Q: The target is peptidylprolyl isomerase from Hexamita inflata: MNIEKKILRPGDGQHFPLRGQTITIHYTGAFTNKTVFDSSRHRNQVYRFRLGLDQTIKAFDIFYQMSLREHVVIKVPWQLAYGELGLPNVVPPKTDVMFDLELLKID

The starting nanobody, numbered sequentially along its chain, is: EVQLVESGGGLVQAGGSLRLFCAASGFSVSRSYIAWLRQAPGKRREWVALILYNGNTDYADSVKDRFTISRDNAKNTVSLQMNSLKPEDTAIYFCARRRGAIFRLWGQGTQVTVSS

The predicted pose of the binder on its target:
């Protein structure tokens, strides 16, 4: 299963996060019909997590391939997102999703 | 301070039972979406049980009918009763608070080991 990535704004091409580093991002998750199910931007609250430590869906491993300040949209097959079970009240079972992702900071 | 702390893990024989506890501080479990997740060696972390603030529960197929998630609002805890345990249930078990599509607050985890 492949993640389709479209670059909206290139990053610096030089600083890529490594496994275990804390990164700061903005994300917006939407269904393929463009309906938003969650957004860090709508809450005006960045999301910080340690890359590669299974704190997020598999698709967020895409950040290994993103440089600082890169802004992308990805289309994610459900197997790499919320899987067969989905996430109750947020994402139905077996549902492909899209994410708008922006890499804001690498610690 | 906002925290989740897991307890109750241990070594148990296959077919046995174990009860895990998740103590919350700094927020109310009654108004939160709380999940139990597990991470087996070399595997990705996966959710196994959820309880919503309205009390509705949901389970992964691999644990359905064997695990029961429950909430004690007076003690501000969430627990996971695990029955008919199998060696494949061996994992570190985490409780986590969900906000939207993201788990933002994690406990440190408690080890469960099921021997044959």
């Amino acid at each position: 299963m492949n993640i389709e990535k479209k670059i909206l704004r290139p990053g610096d091409g030089q600083h890529f996060p490594l496994r275990g580093q804390t990164i700061t991002i903005h994300y917006t998750g939407a269904f393929t019909n463009k309906t938003v199910f969650d957004s860090s931007r709508h809450r005006n609250q960045v999301y910080r997590f340690r890359l590669g430590l299974d704190q997020t869906i598999k698709a967020f491993d895409i950040f290994y391939q993103m440089s600082l300040r890169e802004h992308v949209v990805i289309k994610v097959p459900w197997q790499l997102a919320y899987g067969e079970l989905g996430l109750p009240n947020v994402v139905p079972p077996k549902t492909d999703v899209m994410f708008d992702l922006e890499l804001l900071k690498i610690d | 301070e906002v925290q989740l702390v897991e307890s109750g893990g241990g070594l148990v024989q296959a077919g046995g039972s174990l009860r895990l506890f998740c103590a919350a501080s700094g927020f109310s479990v009654s108004r939160s979406y709380i999940a139990w997740l597990r991470q087996a060696p070399g595997k990705r972390r996966e959710w196994v049980a959820l309880i919503l603030y309205n009390g509705n529960t949901d389970y992964a197929d691999s644990v359905k009918d064997r695990f029961t998630i429950s909430r004690d609002n007076a003690k501000n805890t969430v627990s996971l009763q695990m029955n008919s345990l199998k060696p494949e249930d061996t994992a570190i078990y985490f409780c986590a608070r969900r906000r939207g599509a993201i788990f933002r607050l994690w406990g440190q985890g408690t080890q469960v080991t099921v021997s044959s």

A: All structures and changes in binding here are predictions, not measurements.

Q: Do the binder swaps L50V, R98H, G100M and F103M tighten or loosen the modelled complex?

A: They loosen it. In the starting design, CDR2's L50 rests on target P88, while CDR3's R98 and F103 lie against target L87, with R98 also hydrogen-bonding to the P88 backbone. Binder G100 only grazes the target. The variant has no reliable pose, so no single swap can be blamed, and the start remains the running best.

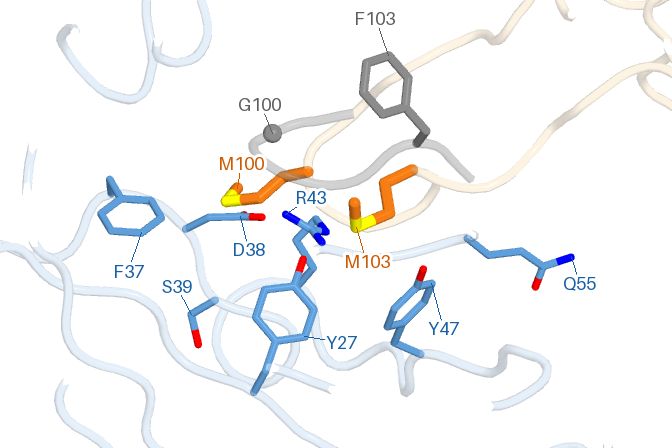
G100M and F103M overlaid on the earlier pose near target F37, D38 and Y47, with old side chains gray, new ones orange and target residues blue. Throughout, dashed lines are the polar contacts of just the one model drawn; the text goes by what most predictions agree on, which may be fewer bonds.

Q: Is binding impaired by A101M in CDR3?

A: Yes, predicted binding is impaired. Binder A101 nestles against target F37 and D38, and its backbone hydrogen-bonds to target D38 and Y82. Methionine may be too long for that spot, though the variant cannot be placed with confidence.

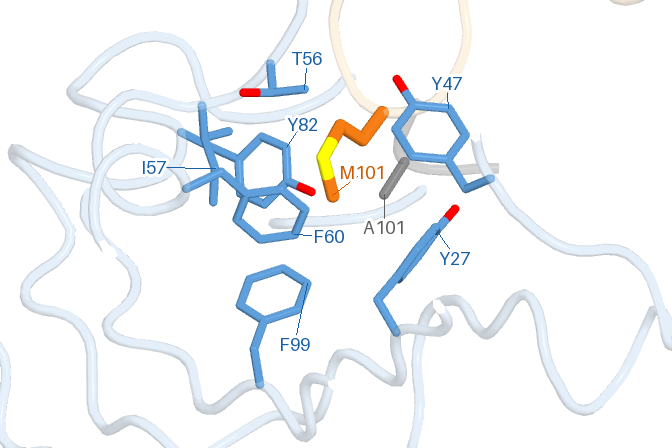
A101M with target Y27, Y47, F60 and Y82.

Q: Is binding gained or reduced with Y33E, L52F, R98L and A101Q?

A: Greatly reduced, the model predicts. CDR1's Y33 has no steady contact, and CDR2's L52 just brushes target N89. The CDR3 swaps are likelier causes, since leucine lacks R98's hydrogen-bonding group and glutamine adds bulk at position 101. Without a dependable pose, that remains an inference.

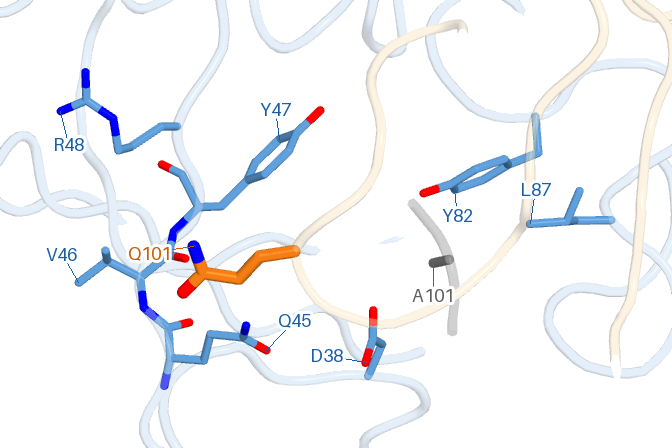
A101Q overlaid on the earlier pose, with target D38, Y47, Y82 and L87.

Q: Do L52M and G100L tighten or loosen the complex?

A: They loosen the modelled complex sharply, leaving its arrangement uncertain. Binder G100, in CDR3, lightly touches target D38, L87 and V90. Glycine takes little room and permits unusual backbone angles, and leucine may take away either advantage.

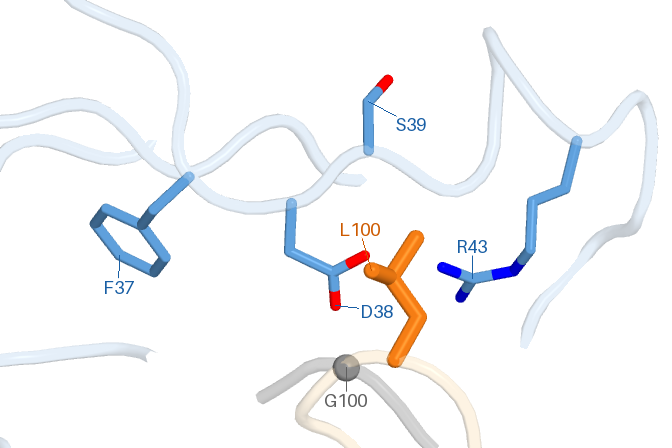
G100L overlaid on the earlier pose, with target F37, D38, S39 and R43.

Q: Is binding impaired by D58Y in CDR2?

A: Not at all; predicted binding is greatly enhanced, and this variant becomes the running best. The aspartate already leans on target P88. Tyrosine keeps that contact and adds a hydrogen bond to target N89. Aromatic rings sit well against proline, so the ring and the new bond may both contribute.

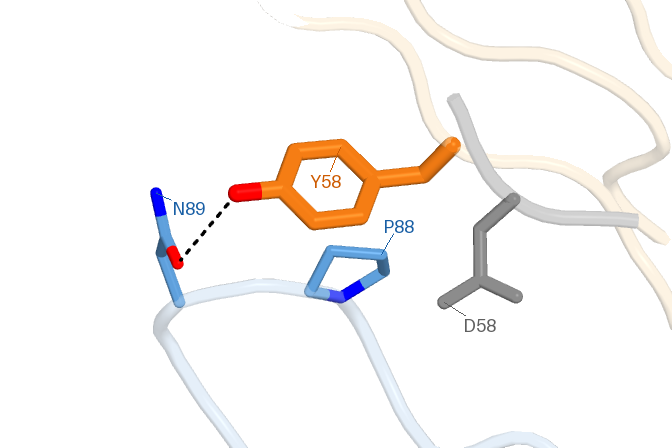
D58Y beside target P88 and N89.

Q: On that background, is binding gained or reduced with R98I and G100L?

A: Much reduced in the prediction, with no trustworthy pose. Isoleucine cannot reproduce R98's side-chain hydrogen bond to the backbone of target P88, and leucine again replaces the small, flexible glycine. Their effects cannot be separated.

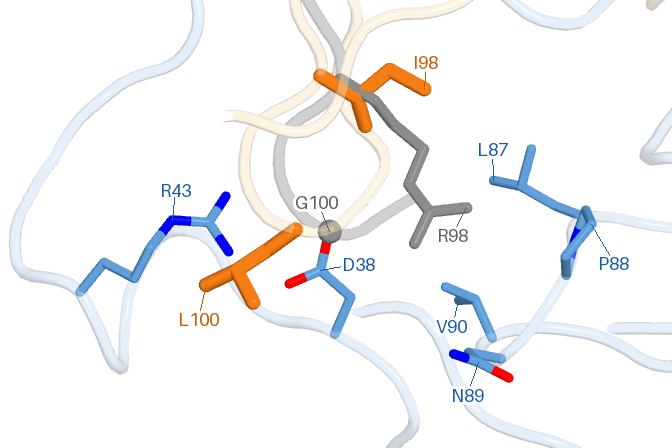
G100L and R98I overlaid on the earlier pose, with target D38, R43, L87 and P88.

Q: Do Y58N, R98L, R99Q and I102M tighten or loosen the complex?

A: They loosen it considerably in the model. In the running best, binder Y58 and R98 both grip the target loop around P88, R99 meets target R43 and Q45, and I102 lies against target Y27 and Y47. Weakening both grips on the loop could explain the result, but the variant's placement is too uncertain to tell.

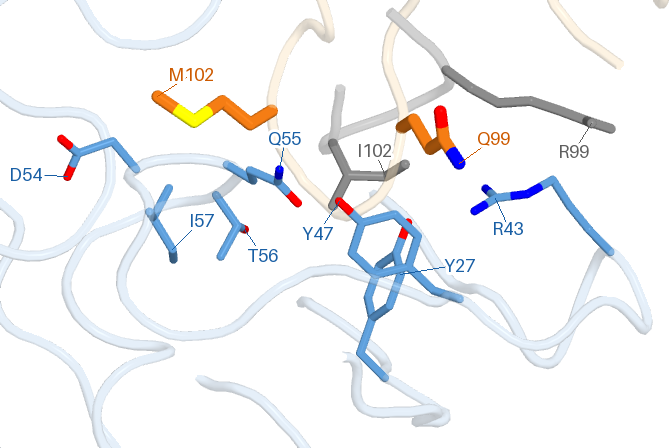
I102M and R99Q with target Y27, R43 and Y47.

Q: Is binding impaired by Y58D, R99K, G100W and I102L?

A: Yes, severely, as computed. The tryptophan presses on target D38 and R43, and the leucine extends position 102's contacts to target F60. However, the lysine finds no steady partner, and the hydrogen bonds to target N89, Q45 and the P88 backbone disappear. The added packing apparently fails to compensate.

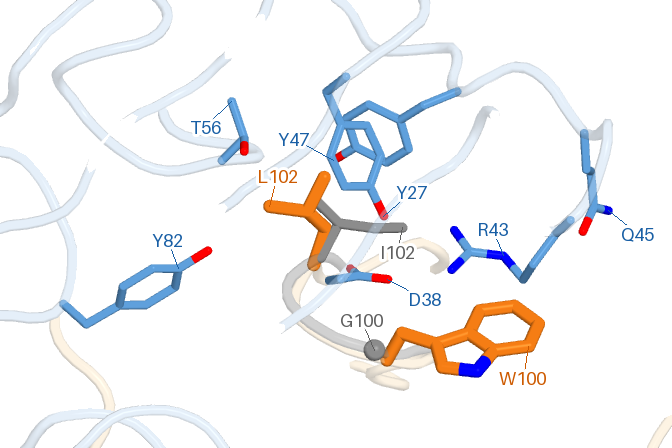
I102L and G100W with target Y27, D38, R43 and Y47.

Q: Is binding gained or reduced with G100S alone?

A: Predicted binding falls steeply, and no reliable pose emerges. The glycine only skims target D38, R43, L87 and V90, so its contacts hardly explain the drop. That even serine fares badly suggests CDR3 needs glycine's backbone freedom or tiny size.

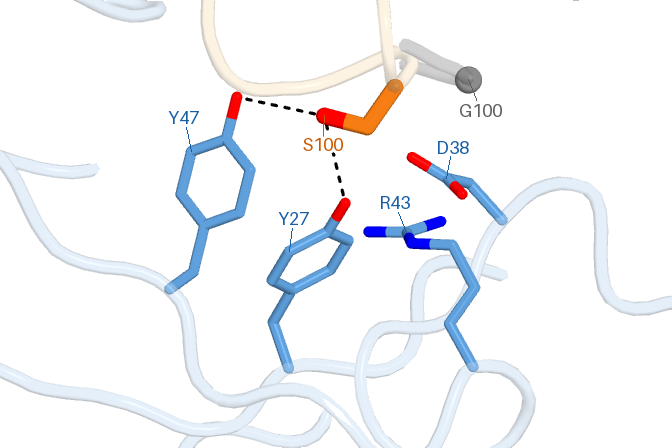
G100S with target Y27, D38, R43 and Y47.

Q: Do L52D and Y58H, both in CDR2, tighten or loosen the complex?

A: They tighten the modelled complex, and both join the running best. Histidine keeps a ring against target P88 but loses the hydrogen bond to target N89, so that bond seems dispensable. The aspartate gives up leucine's faint touch on N89. These contacts do not explain the gain.

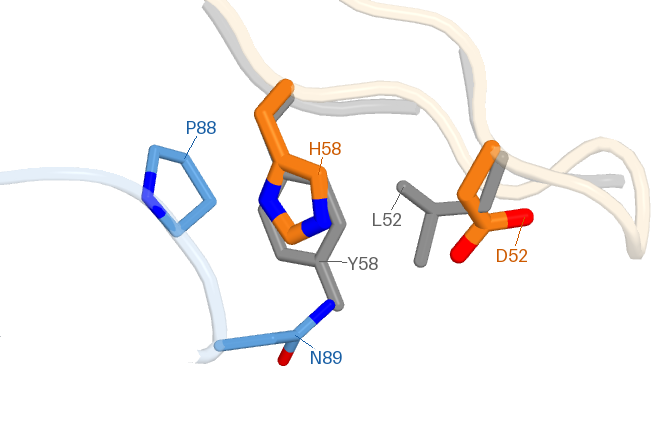
Y58H and L52D beside target P88 and N89.

Q: Is binding impaired by R98A and G100R?

A: Yes, in the model. Alanine drops R98's contacts with target L87 and P88, although binder Y33 takes them over. The new arginine meets target D38 and hydrogen-bonds to the backbone of target F37. Elsewhere, binder R45, A60 and F103 lose contacts with target D54, L85 and Y47 respectively, suggesting a cost to the wider fit.

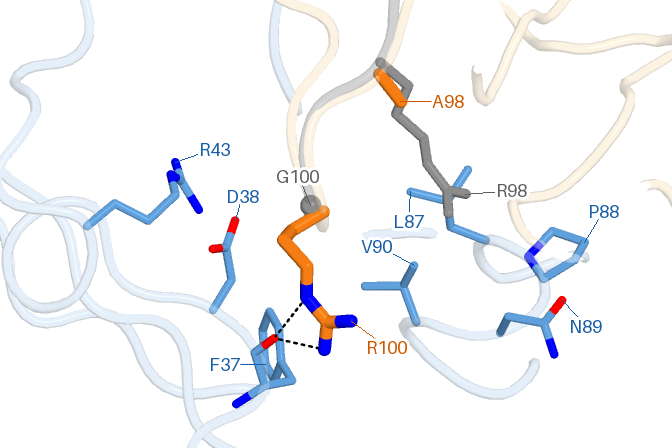
G100R and R98A with target F37, D38, L87 and P88.

Q: Is binding gained or reduced with Y53P, R98H, R99Q and I102M?

A: Gained, by prediction, making this variant the running best. Binder M102 keeps target Y27 and Y47 and also reaches target F60 and F99, an aromatic cluster that plausibly suits flexible methionine. Binder Q99 stays against target R43 without arginine's like charge, and hydrogen-bonds to target Q45. Binder H98 loses the bond to target P88 and merely grazes target L87, while CDR2 position 53 makes no steady contact either way.

No swap earns sole credit. R99Q and I102M fare badly in the earlier variant with Y58N and R98L, so their context matters.

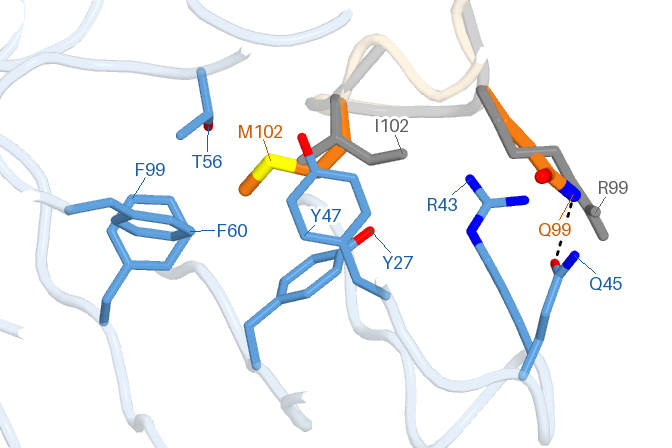
I102M and R99Q with target Y27, R43, Q45, Y47, F60 and F99.

Q: Does G100D tighten or loosen the complex?

A: It loosens the predicted complex. Where glycine makes only glancing contact, aspartate forms a salt bridge with target R43 but also presses against the negative target D38. Repulsion may contribute, yet neutral serine also does poorly, so losing glycine is the likelier common cause.

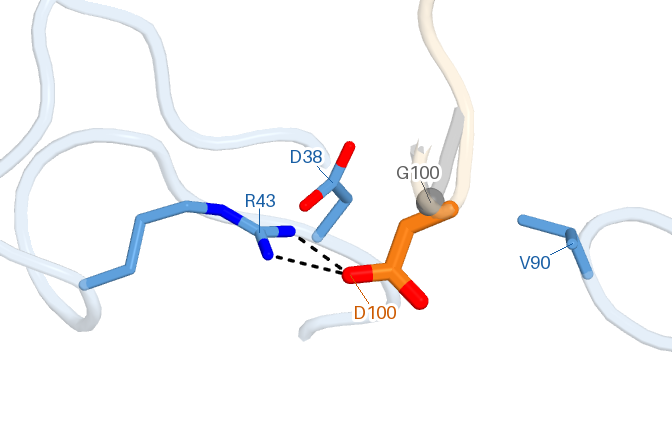
G100D with target D38, R43 and V90.

Q: Is binding impaired by L50D, Q99G, M102W and R104E?

A: Yes, predicted binding is heavily impaired, with no credible pose. The swaps remove side chains that meet target P88, R43 and the aromatic cluster, along with CDR3's R104, which hydrogen-bonds to the backbone of target V46. Glutamate might seem attractive near target R43, but its side chain cannot donate that bond.

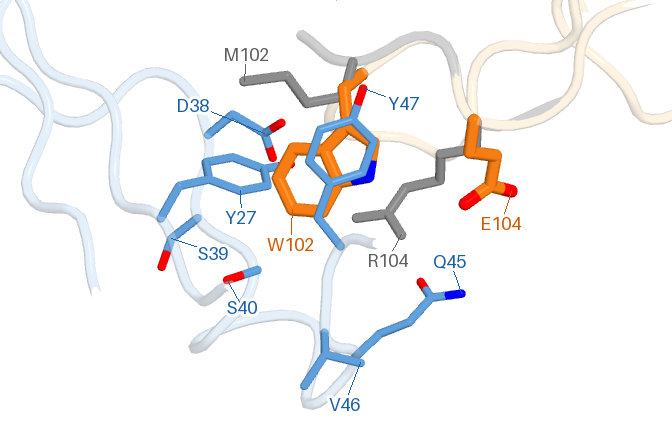
M102W and R104E overlaid on the earlier pose, with target Y27, Q45, V46 and Y47.

Q: Is binding gained or reduced with L50P, H98L, G100L and F103Q?

A: Strongly reduced in the model, which cannot settle on a placement. Binder H98 has little contact to lose, but L50 rests on target P88 and the F103 backbone bonds to target Y47. Proline could distort the binder at position 50, and replacing G100 is already suspect.

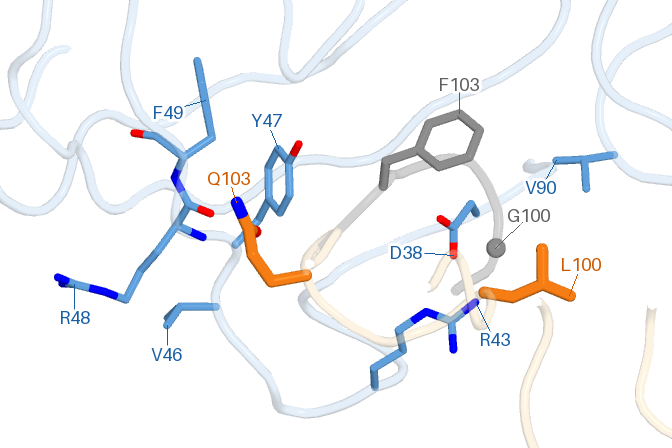
G100L and F103Q overlaid on the earlier pose, with target D38, R43, Y47 and V90.

Q: Do L50E, Q99G, F103Y and R104N tighten or loosen the complex?

A: They loosen the computed complex greatly. Tyrosine preserves the backbone bond to target Y47, but the other swaps leave only faint contacts, without the bonds to target Q45 and V46. Binder framework residues R44 and W47 also lose hydrogen bonds to the backbones of target T56 and G86, so the disturbance appears to spread.

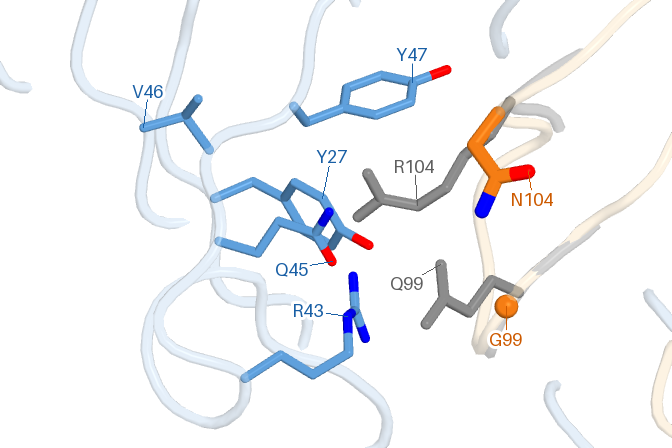
R104N and Q99G with target R43, Q45, V46 and Y47.

Q: Is binding impaired by L50V, G100A, F103W and R104L?

A: Yes, the predicted loss is large. Valine still meets target P88, alanine settles against target D38, and tryptophan adds contact with target L87. Leucine stays on target Y47 but forfeits the bond to target V46, and binder R45 loses its bond to the backbone of target L53. Those losses, or the missing glycine, may outweigh the extra packing.

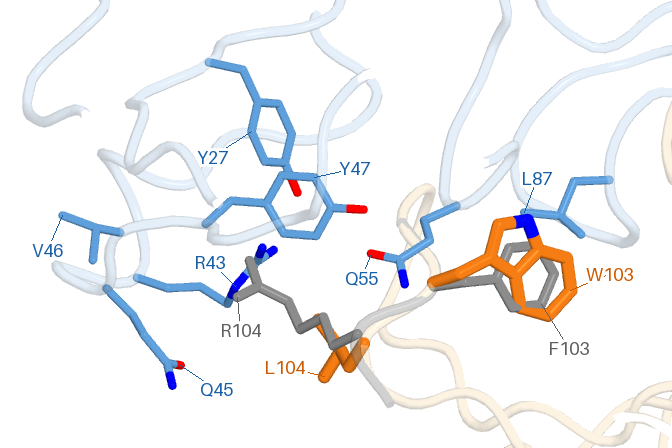
R104L and F103W with target V46, Y47 and L87.

Q: Is binding gained or reduced with H98M, Q99E, A101E and R104Q?

A: Far reduced, according to the model, even though binder M98 rests on target L87 and M102 reaches target I57. Binder E101 keeps its backbone bonds but brings a bulkier, acidic side chain against target D38. Binder E99 and Q104 lack the bonds to target Q45 and V46. Any of these could contribute, and the running best stands.

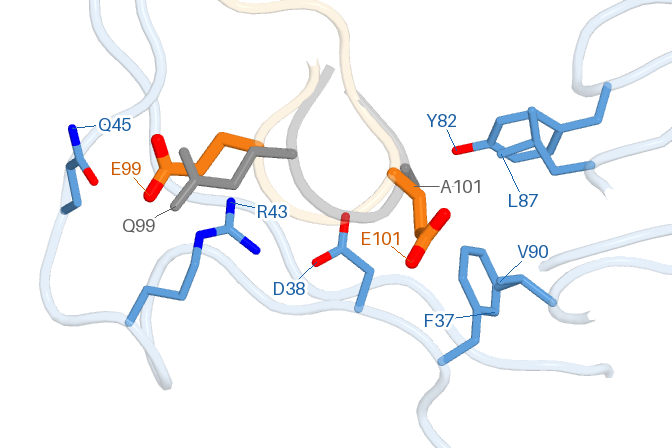
A101E and Q99E with target D38, R43, Q45 and Y82.

Q: Which design comes out best overall?

A: The one carrying L52D, Y53P, D58H, R98H, R99Q and I102M. Its interface is confidently modelled, and it is predicted to bind far better than the start: EVQLVESGGGLVQAGGSLRLFCAASGFSVSRSYIAWLRQAPGKRREWVALIDPNGNTHYADSVKDRFTISRDNAKNTVSLQMNSLKPEDTAIYFCARHQGAMFRLWGQGTQVTVSS

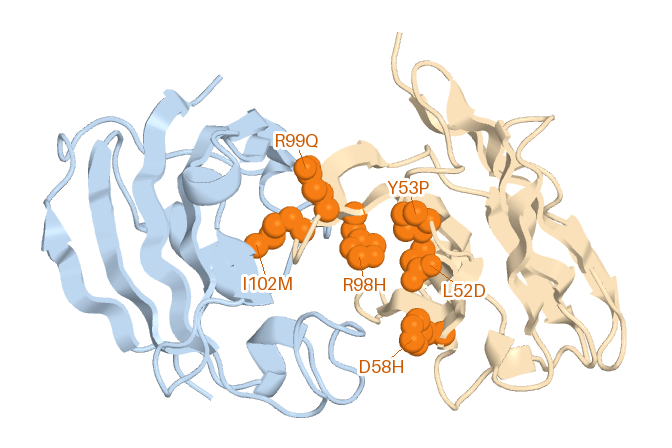
The whole final complex, with the target pale blue, the binder pale orange and side chains that differ from the start as orange spheres.

Q: What does this target want from a binder?

A: The predictions favor a CDR3 that stays small beside target D38: glycine at 100, and alanine at 101 with its backbone bonded to target D38 and Y82. They also favor a flexible hydrophobe at 102 for the aromatic cluster and a neutral polar residue at 99 beside target R43, although neither swap is tested alone. Binder F103 and R104 supply hydrogen bonds to target Y47 and V46.

Against target P88, the favored partners are a ring at binder position 58, tyrosine or histidine, and leucine at 50. The framework contributes too: binder W47 and A60 meet target L85, while binder Q39, R44, R45 and W106 engage the target stretch from L53 to K58.

The predictions argue most directly against replacing G100 or enlarging A101. Variants that alter L50, F103 or R104 also fare worse, though always alongside other swaps. Extra packing is best avoided when it costs the CDR3 glycine or several existing hydrogen bonds.